# Fitting a nanobody to a limpet SAM domain

Let's begin with a glutamate on a helix, a negative charge right beside a greasy leucine. It belongs to our target, a SAM domain-containing protein from Patellogastropoda, the true limpets. Every structure and binding effect here is a computed prediction, with no experiment behind it.

The target: MNTNVAKADRKANIPDCLYWSCEEVADWIEELGFSKYRDCFLNNFIDGKKLITVTSSALPNMGVSDFTHIKIITAAVRELLDIPLEDSLEFSCYRNPRLLYLQLKSKTGYTYDHMTYNAFKIQNARFLKP

The starting nanobody: QVQLQESGGGLVQPGGSLRLSCAASGSLSDFFNTGWYRQPPGKQREWVATITRSGDTIYADSVKGRFAISRDNAKNTVYLQMNDLKPEDTAVYYCNARRGSDTSWGQGTQVTVSS

Predicted complex (target, then binder):
């Protein structure tokens, strides 16, 4: 866990939840009203970086099959990650550097763990301009 | 570091209604979830209802159709409207709110449903 990376990203308005542990994510799912899914999230190793992968197609594979619960959980994940309600419109029109960064941080590896949002933007500036 | 304060508890007869309030010292629009929990006498604290940042509401099965959670962002207050109260609803009611990794809790307000 890189506390320096987390501090830098907080200054860049990246949500704190990105750096939640599996236990903190599990606590959040309980507080949302879904204590029955706590072990589901723990057993699938869902930490803050993996939250973006918690989609309507992924949740059934994790053992969450109730469609109403899936709808609520996926909406709550979008709120935690501060992904706009019109994220498909944003994705289709322009490369969203924040969304691309969150997708990058969901990957496993030394390079991804040590990347900050500001470093990501600098290193990818040419590809983020239309 | 937000302070939460519940109010509106009291003694009520079965079938009665109460409205609980949870006033926040800071902006509730900064919180991801705001919710109500209750602790019945001699039992563990249990979840009652949650309102998300976008306004979606979620209820425990035991209170669905009887309780309604709502939020007034201008007043930084969350409400729990409790209708058709039953003796098993007797508890200390707590509000909570999560900002980032931190969850703030109020001190609680007593609700007693007794004939």
């Amino acid at each position: 866990m890189n506390t320096n990376v987390a501090k830098a990203d907080r200054k860049a308005n990246i949500p704190d939840c990105l750096y939640w542990s599996c236990e903190e994510v599990a606590d959040w799912i309980e507080e949302l009203g879904f204590s029955k899914y706590r072990d589901c999230f723990l057993n699938n190793f869902i930490d803050g970086k993996k939250l973006i992968t918690v989609t309507s197609s992924a949740l059934p594979n994790m053992g969450v099959s109730d469609f109403t619960h899936i709808k609520i959980i996926t909406a709550a994940v979008r709120e935690l990650l501060d992904i706009p309600l019109e994220d498909s419109l944003e994705f289709s029109c322009y490369r969203n550097p924040r969304l691309l960064y969150l997708q990058l941080k969901s990957k496993t590896g030394y390079t991804y763990d040590h990347m900050t949002y500001n470093a990501f933007k600098i290193q990818n500036a040419r590809f983020l301009k239309p | 570091q937000v302070q939460l304060q519940e109010s509106g508890g009291g003694l009520v007869q079965p079938g009665g209604s109460l409205r609980l309030s949870c006033a926040a010292s800071g902006s509730l629009s900064d919180f991801f979830n705001t919710g109500w929990y209750r602790q019945p006498p001699g039992k563990q604290r249990e979840w009652v209802a949650t309102i998300t940042r976008s306004g979606d509401t979620i209820y425990a099965d035991s209170v669905k159709g009887r309780f309604a959670i709502s939020r007034d962002n201008a007043k930084n207050t969350v409400y729990l409207q409790m209708n058709d109260l039953k003796p098993e609803d007797t508890a200390v009611y707590y509000c909570n709110a999560r900002r980032g990794s931190d969850t703030s809790w109020g001190q609680g307000t007593q609700v007693t449903v007794s004939s």

We number each chain sequentially, without an antibody scheme. That glutamate is the target's Glu31, and it forms a salt bridge with the binder's Arg98. The binder's Phe32, Trp47 and Ile58 rest against the target's Glu79, Gly33 and Ile72, respectively. Each candidate carries replacements in the binder and is compared with the baseline, the best design so far.

## Around CDR2 and the tip of CDR3

With histidine in place of Thr52, predicted binding seems far weaker than the baseline's. This CDR2 threonine has no steady partner, yet the candidate cannot be placed reliably on the target. Perhaps a ring needs more room than the position offers.

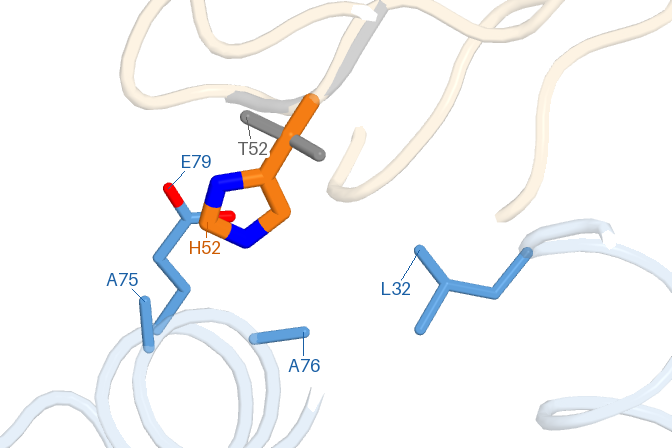
Histidine (orange) in place of Thr52 (gray), overlaid on the earlier pose, with target Leu32, Ala75, Ala76 and Glu79 in blue. The close-ups each come from a single predicted structure, whose polar contacts are dashed; some don't hold up in repeat predictions, and the text doesn't count them.

With proline in place of Thr52 and glycine in place of Ser101, computed affinity probably sinks below the baseline. Neither original residue holds a lasting contact, and the new pose is uncertain. Both replacements alter backbone flexibility, so either could be responsible.

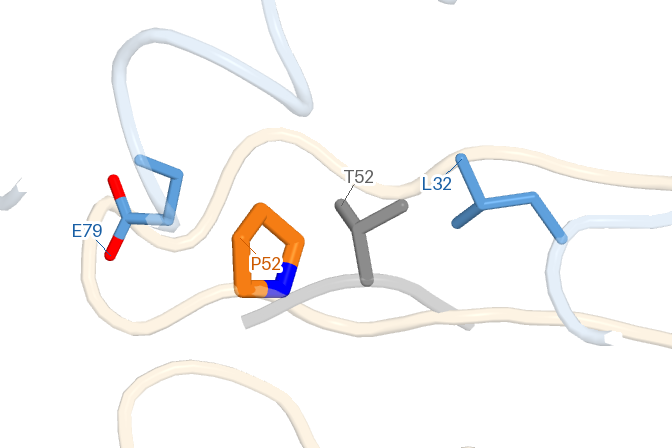
Proline in place of Thr52, with target Leu32 and Glu79.

With asparagine in place of Ser54, predicted recognition of the target is poorer. The serine has no consistent contact to lose and the candidate finds no clear pose, so contacts leave this unexplained.

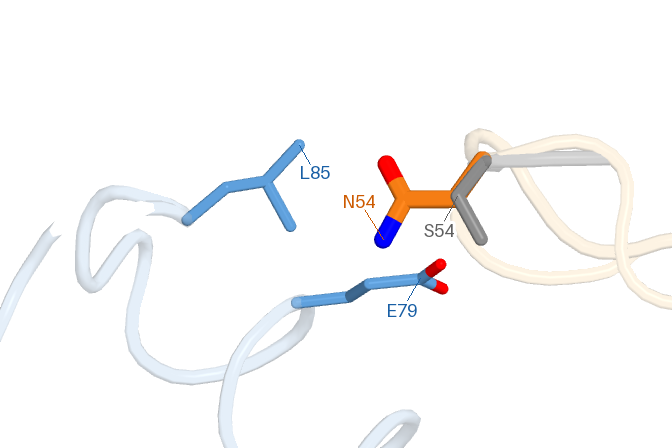
Asparagine in place of Ser54, overlaid on the earlier pose, with target Glu79 and Leu85.

Tyrosine in place of Ser101 leaves the modelled hold about as it was. Where serine had no regular partner, tyrosine reaches the target's Met1, Asp16, Trp20 and Glu24, hydrogen bonding to the Asp16 backbone. Binder Thr50 also settles against target Leu32. Extra contact evidently need not pay, and we keep serine.

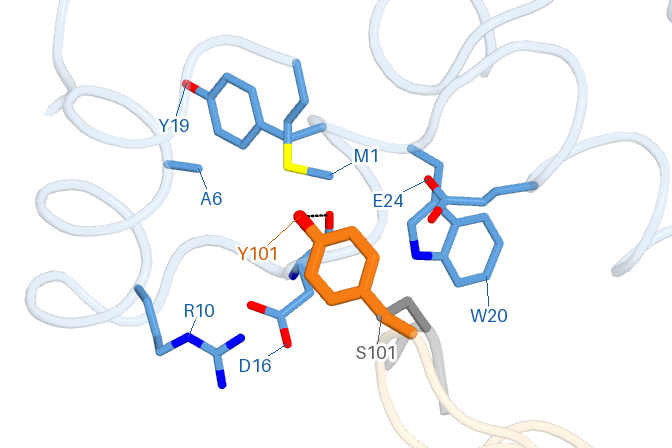
Tyrosine in place of Ser101, with target residues including Met1, Asp16, Trp20 and Glu24.

## Facing the target's Leu32, Ile72 and Glu79

Next is arginine in place of Phe32, and the result is predicted to be a far looser binder. The CDR1 ring lay against target Glu79. You might expect arginine to pair with that acid, but no dependable pose emerges. A nearby opposite charge guarantees nothing.

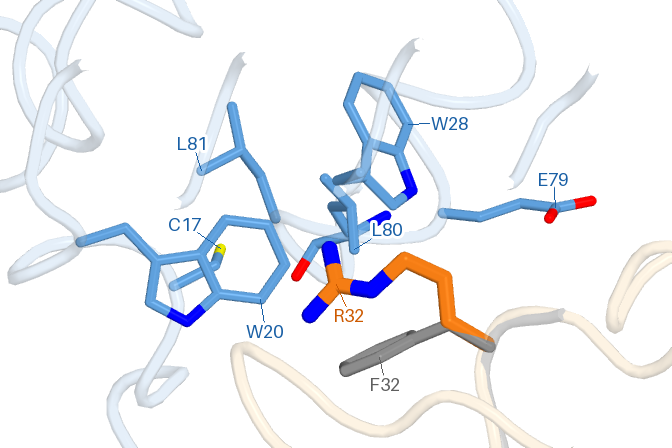
Arginine in place of Phe32, overlaid on the earlier pose, with target Trp20, Trp28, Glu79 and Leu80.

The model says phenylalanine in place of Ile58 greatly weakens the interface. Isoleucine meets target Ile72, one aliphatic side chain on another, whereas the candidate has no convincing placement. A rigid ring may fit poorly there.

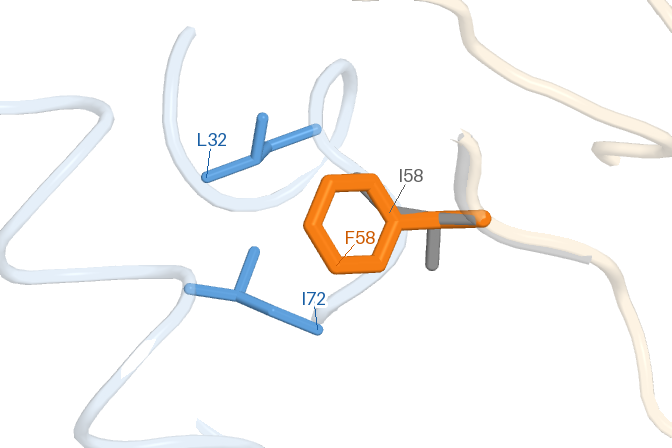
Phenylalanine in place of Ile58, overlaid on the earlier pose, with target Leu32 and Ile72.

With leucine in place of Ser54, computed binding seems weaker than the baseline's. Again, no steady contact is at stake, yet the pose becomes uncertain. Polar and nonpolar replacements have both fallen short, suggesting that serine's small size matters.

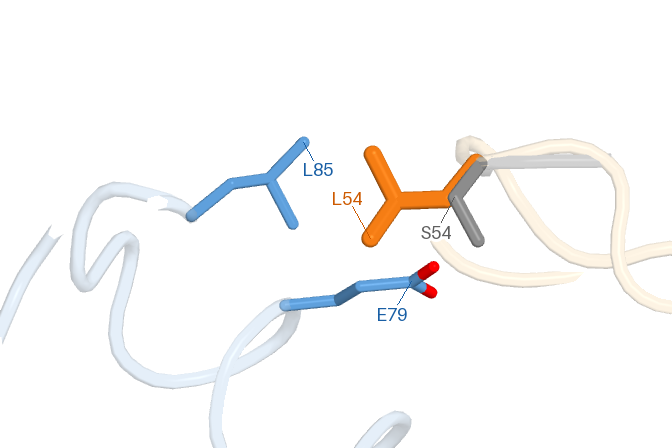
Leucine in place of Ser54, overlaid on the earlier pose, with target Glu79 and Leu85.

With asparagine in place of Phe32 and valine in place of Ile58, predicted affinity probably stays level. Position 32 trades target Glu79 for Leu80, while the shorter valine only grazes target Ile72, Leu32 and Phe34. The effects may be small or may cancel, and neither replacement is kept.

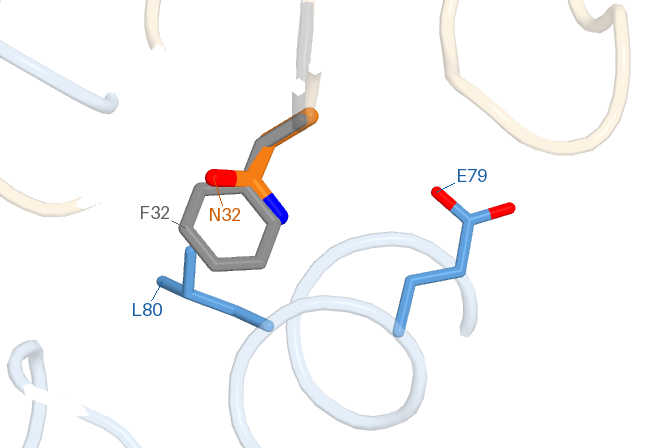
Asparagine in place of Phe32, with target Glu79 and Leu80.

With valine in place of Thr50, modelled recognition is far poorer. Threonine only brushes target Leu32, but the valine candidate lacks a trustworthy pose. The two side chains have similar shapes, so the missing hydroxyl is a plausible cause.

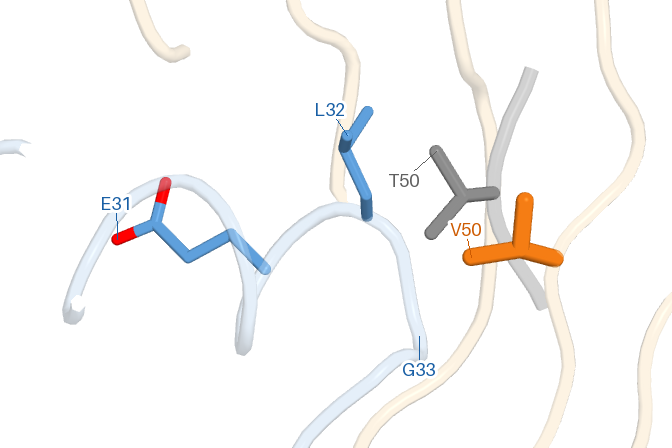
Valine in place of Thr50, with target Glu31, Leu32 and Gly33.

Leucine in place of Asn33 leaves the predicted hold far tighter. Asparagine skimmed target Leu32; leucine lightly touches both Leu32 and Ile72, and binder Arg98 now leans on that same Leu32. These modest changes may not explain so large a gain, but a hydrocarbon probably suits this greasy patch better than an amide. This becomes our baseline.

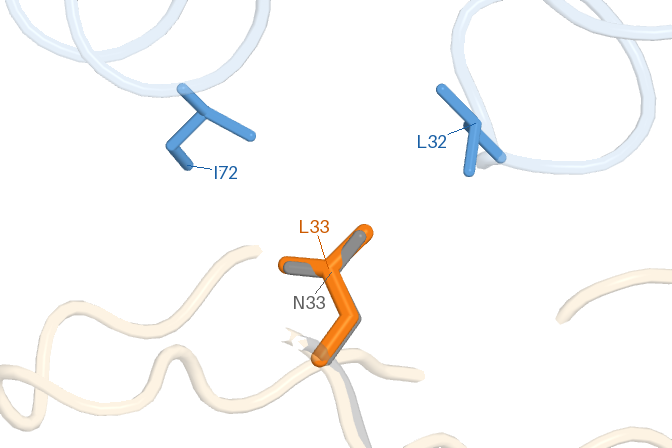
Leucine in place of Asn33, with target Leu32 and Ile72 and the old binder overlaid on the new pose.

## From the target's Ile72 across to Leu80

Now we evaluate valine in place of Ile58 with tyrosine in place of Ser101, and the binder is predicted to be looser. In this baseline, isoleucine covers target Phe34 and Ile72; valine retains only Ile72. Tyrosine, like serine, just grazes target Leu80. The lost aromatic contact is a suspect, though the pair does not isolate it.

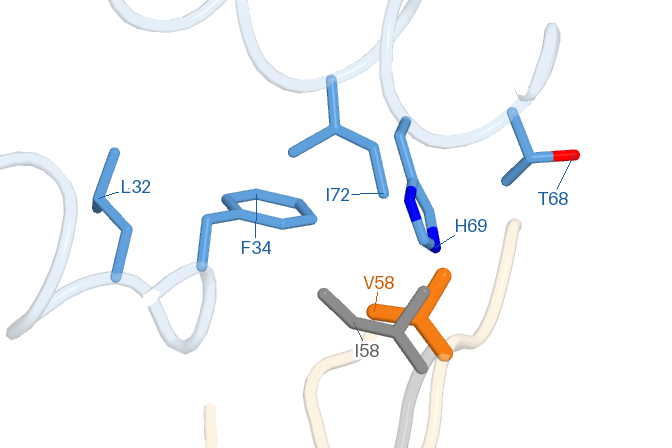
Valine in place of Ile58, with target Leu32, Phe34 and Ile72.

The model says isoleucine in place of Leu33, with threonine in place of Ser101, weakens the interface. Position 33 loses its touch on target Ile72, and binder Arg98 leaves target Leu32. Threonine gains packing against target Trp20 and Leu80, and binder Phe32, Thr50 and Asp56 add contacts, apparently without compensating.

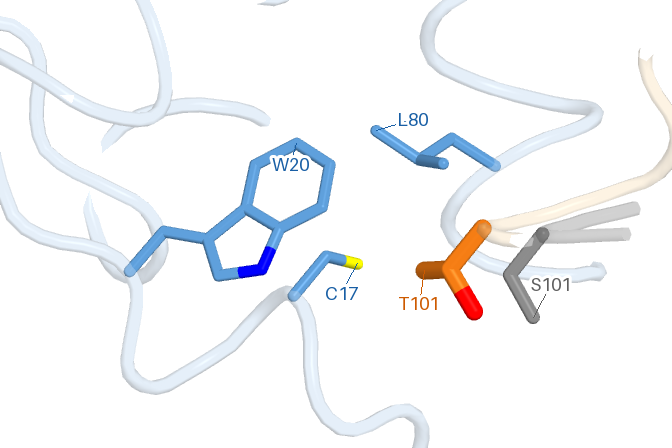
Threonine in place of Ser101, with target Cys17, Trp20 and Leu80.

With histidine in place of Arg53 and leucine in place of Ser101, predicted binding seems weaker. Arginine forms a salt bridge with target Glu79, while histidine finds no lasting partner. Leucine lies against target Pro15 and Leu80. The lost contact may outweigh this new packing, but we cannot separate the replacements.

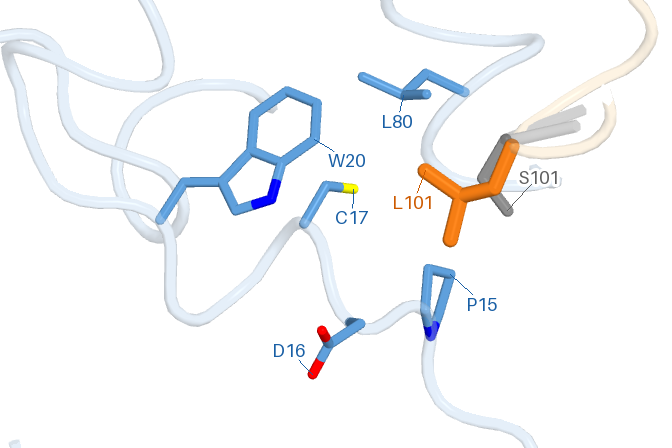
Leucine in place of Ser101, with target Pro15, Trp20 and Leu80.

With isoleucine in place of Leu33 and proline in place of Ile58, computed affinity probably sinks far below the baseline. The original pair touched target Leu32, Phe34 and Ile72; the candidate has no reliable pose. Proline may distort the binder's strand, and isoleucine's different branching may contribute.

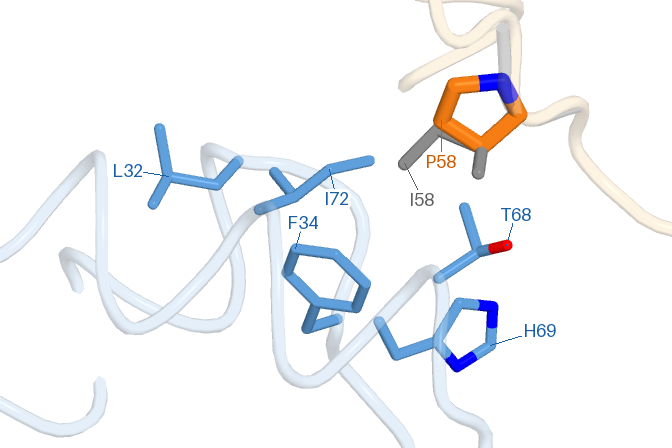
Proline in place of Ile58, overlaid on the earlier pose, with target Leu32, Phe34 and Ile72.

## The loops around the target's glutamates

With lysine in place of Thr103, predicted recognition is better. Threonine had no steady contact, whereas the long, positive lysine makes a salt bridge to target Glu31, a likely source of the gain. The pose shifts too: binder Leu33 meets Glu31, binder Thr50 takes over from Tyr37 in hydrogen bonding to that glutamate's backbone, and binder Phe32 trades target Ala76 for Leu80. We carry lysine forward.

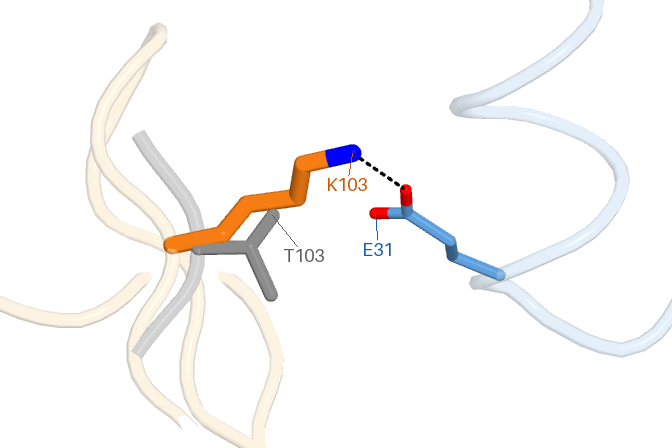
Lysine in place of Thr103, with target Glu31 and the old binder overlaid on the new pose.

Glycine in place of Asp30 leaves the modelled hold far looser. Neither residue keeps contact with the target, but the pose moves, undoing the contacts that binder Phe32, Leu33 and Thr50 have just gained. Aspartate may help shape CDR1 in a way that flexible glycine cannot.

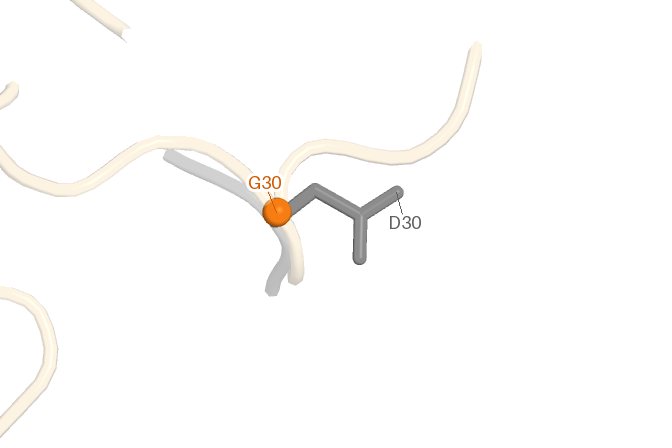
Glycine in place of Asp30, with the old binder overlaid on the new pose and no target residue near enough to draw.

We turn to glutamine in place of Phe32 with leucine in place of Arg53, and the predicted result is a tighter binder. Glutamine preserves the ring's contacts with target Glu79 and Leu80. Arginine only brushes Glu79 in this baseline, so there is no salt bridge to sacrifice, and leucine nestles against that residue, perhaps along its carbon stem. Binder Ile58 also gains target Gly33. The replacements share the credit, and both stay.

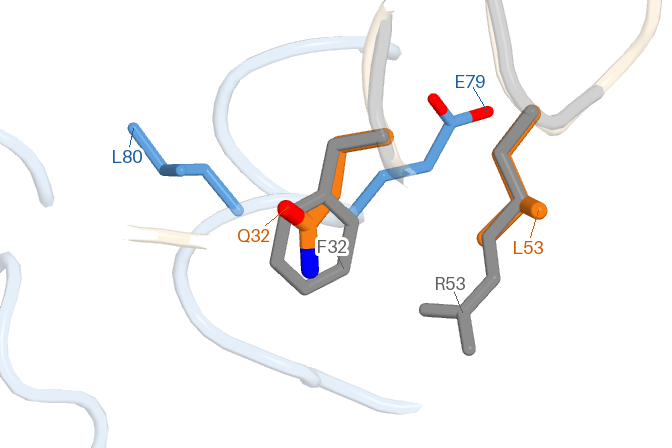
Glutamine in place of Phe32 and leucine in place of Arg53, with target Glu79 and Leu80.

## The whole interface

That candidate is the best overall. It carries Gln32, Leu33, Leu53 and Lys103, has a confidently modelled interface, and is predicted to bind far better than the start.

Its sequence: QVQLQESGGGLVQPGGSLRLSCAASGSLSDFQLTGWYRQPPGKQREWVATITLSGDTIYADSVKGRFAISRDNAKNTVYLQMNDLKPEDTAVYYCNARRGSDKSWGQGTQVTVSS

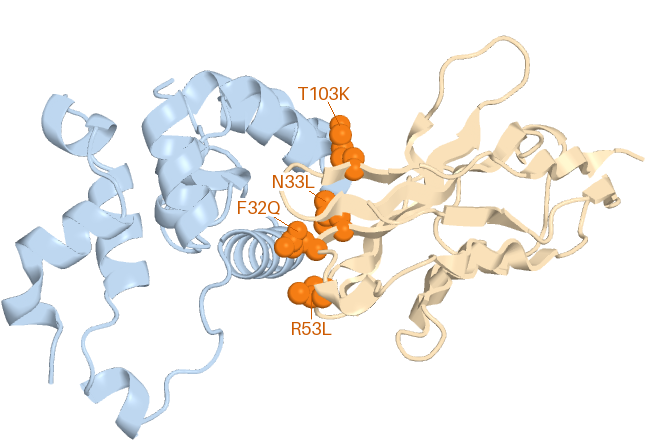
The final complex, with the target pale blue, the binder pale orange and side chains that differ from the start as orange spheres.

So what does this target want? Around its Glu31, the predictions favor long, positive side chains, the binder's Arg98 and Lys103, along with Thr50 for a hydrogen bond to the target backbone. For its hydrophobic surface, they favor particular aliphatic shapes: binder Leu33 against target Trp28 and Leu32, and binder Ile58 against target Gly33, Phe34 and Ile72.

At the target's Glu79, they favor packing by the binder's uncharged Gln32 and Leu53, taken together. Small hydroxyl side chains complete the interface, with binder Ser54 hydrogen bonding to target Glu79, and binder Ser101 to target Asp16 and Trp20.

In the binder, the predictions argue against arginine at 32, valine at 50, histidine at 52, larger residues at 54 and a ring at 58, and they show no benefit from bulk at 101. They also favor aspartate over glycine at 30, even though that position makes no steady contact with the target.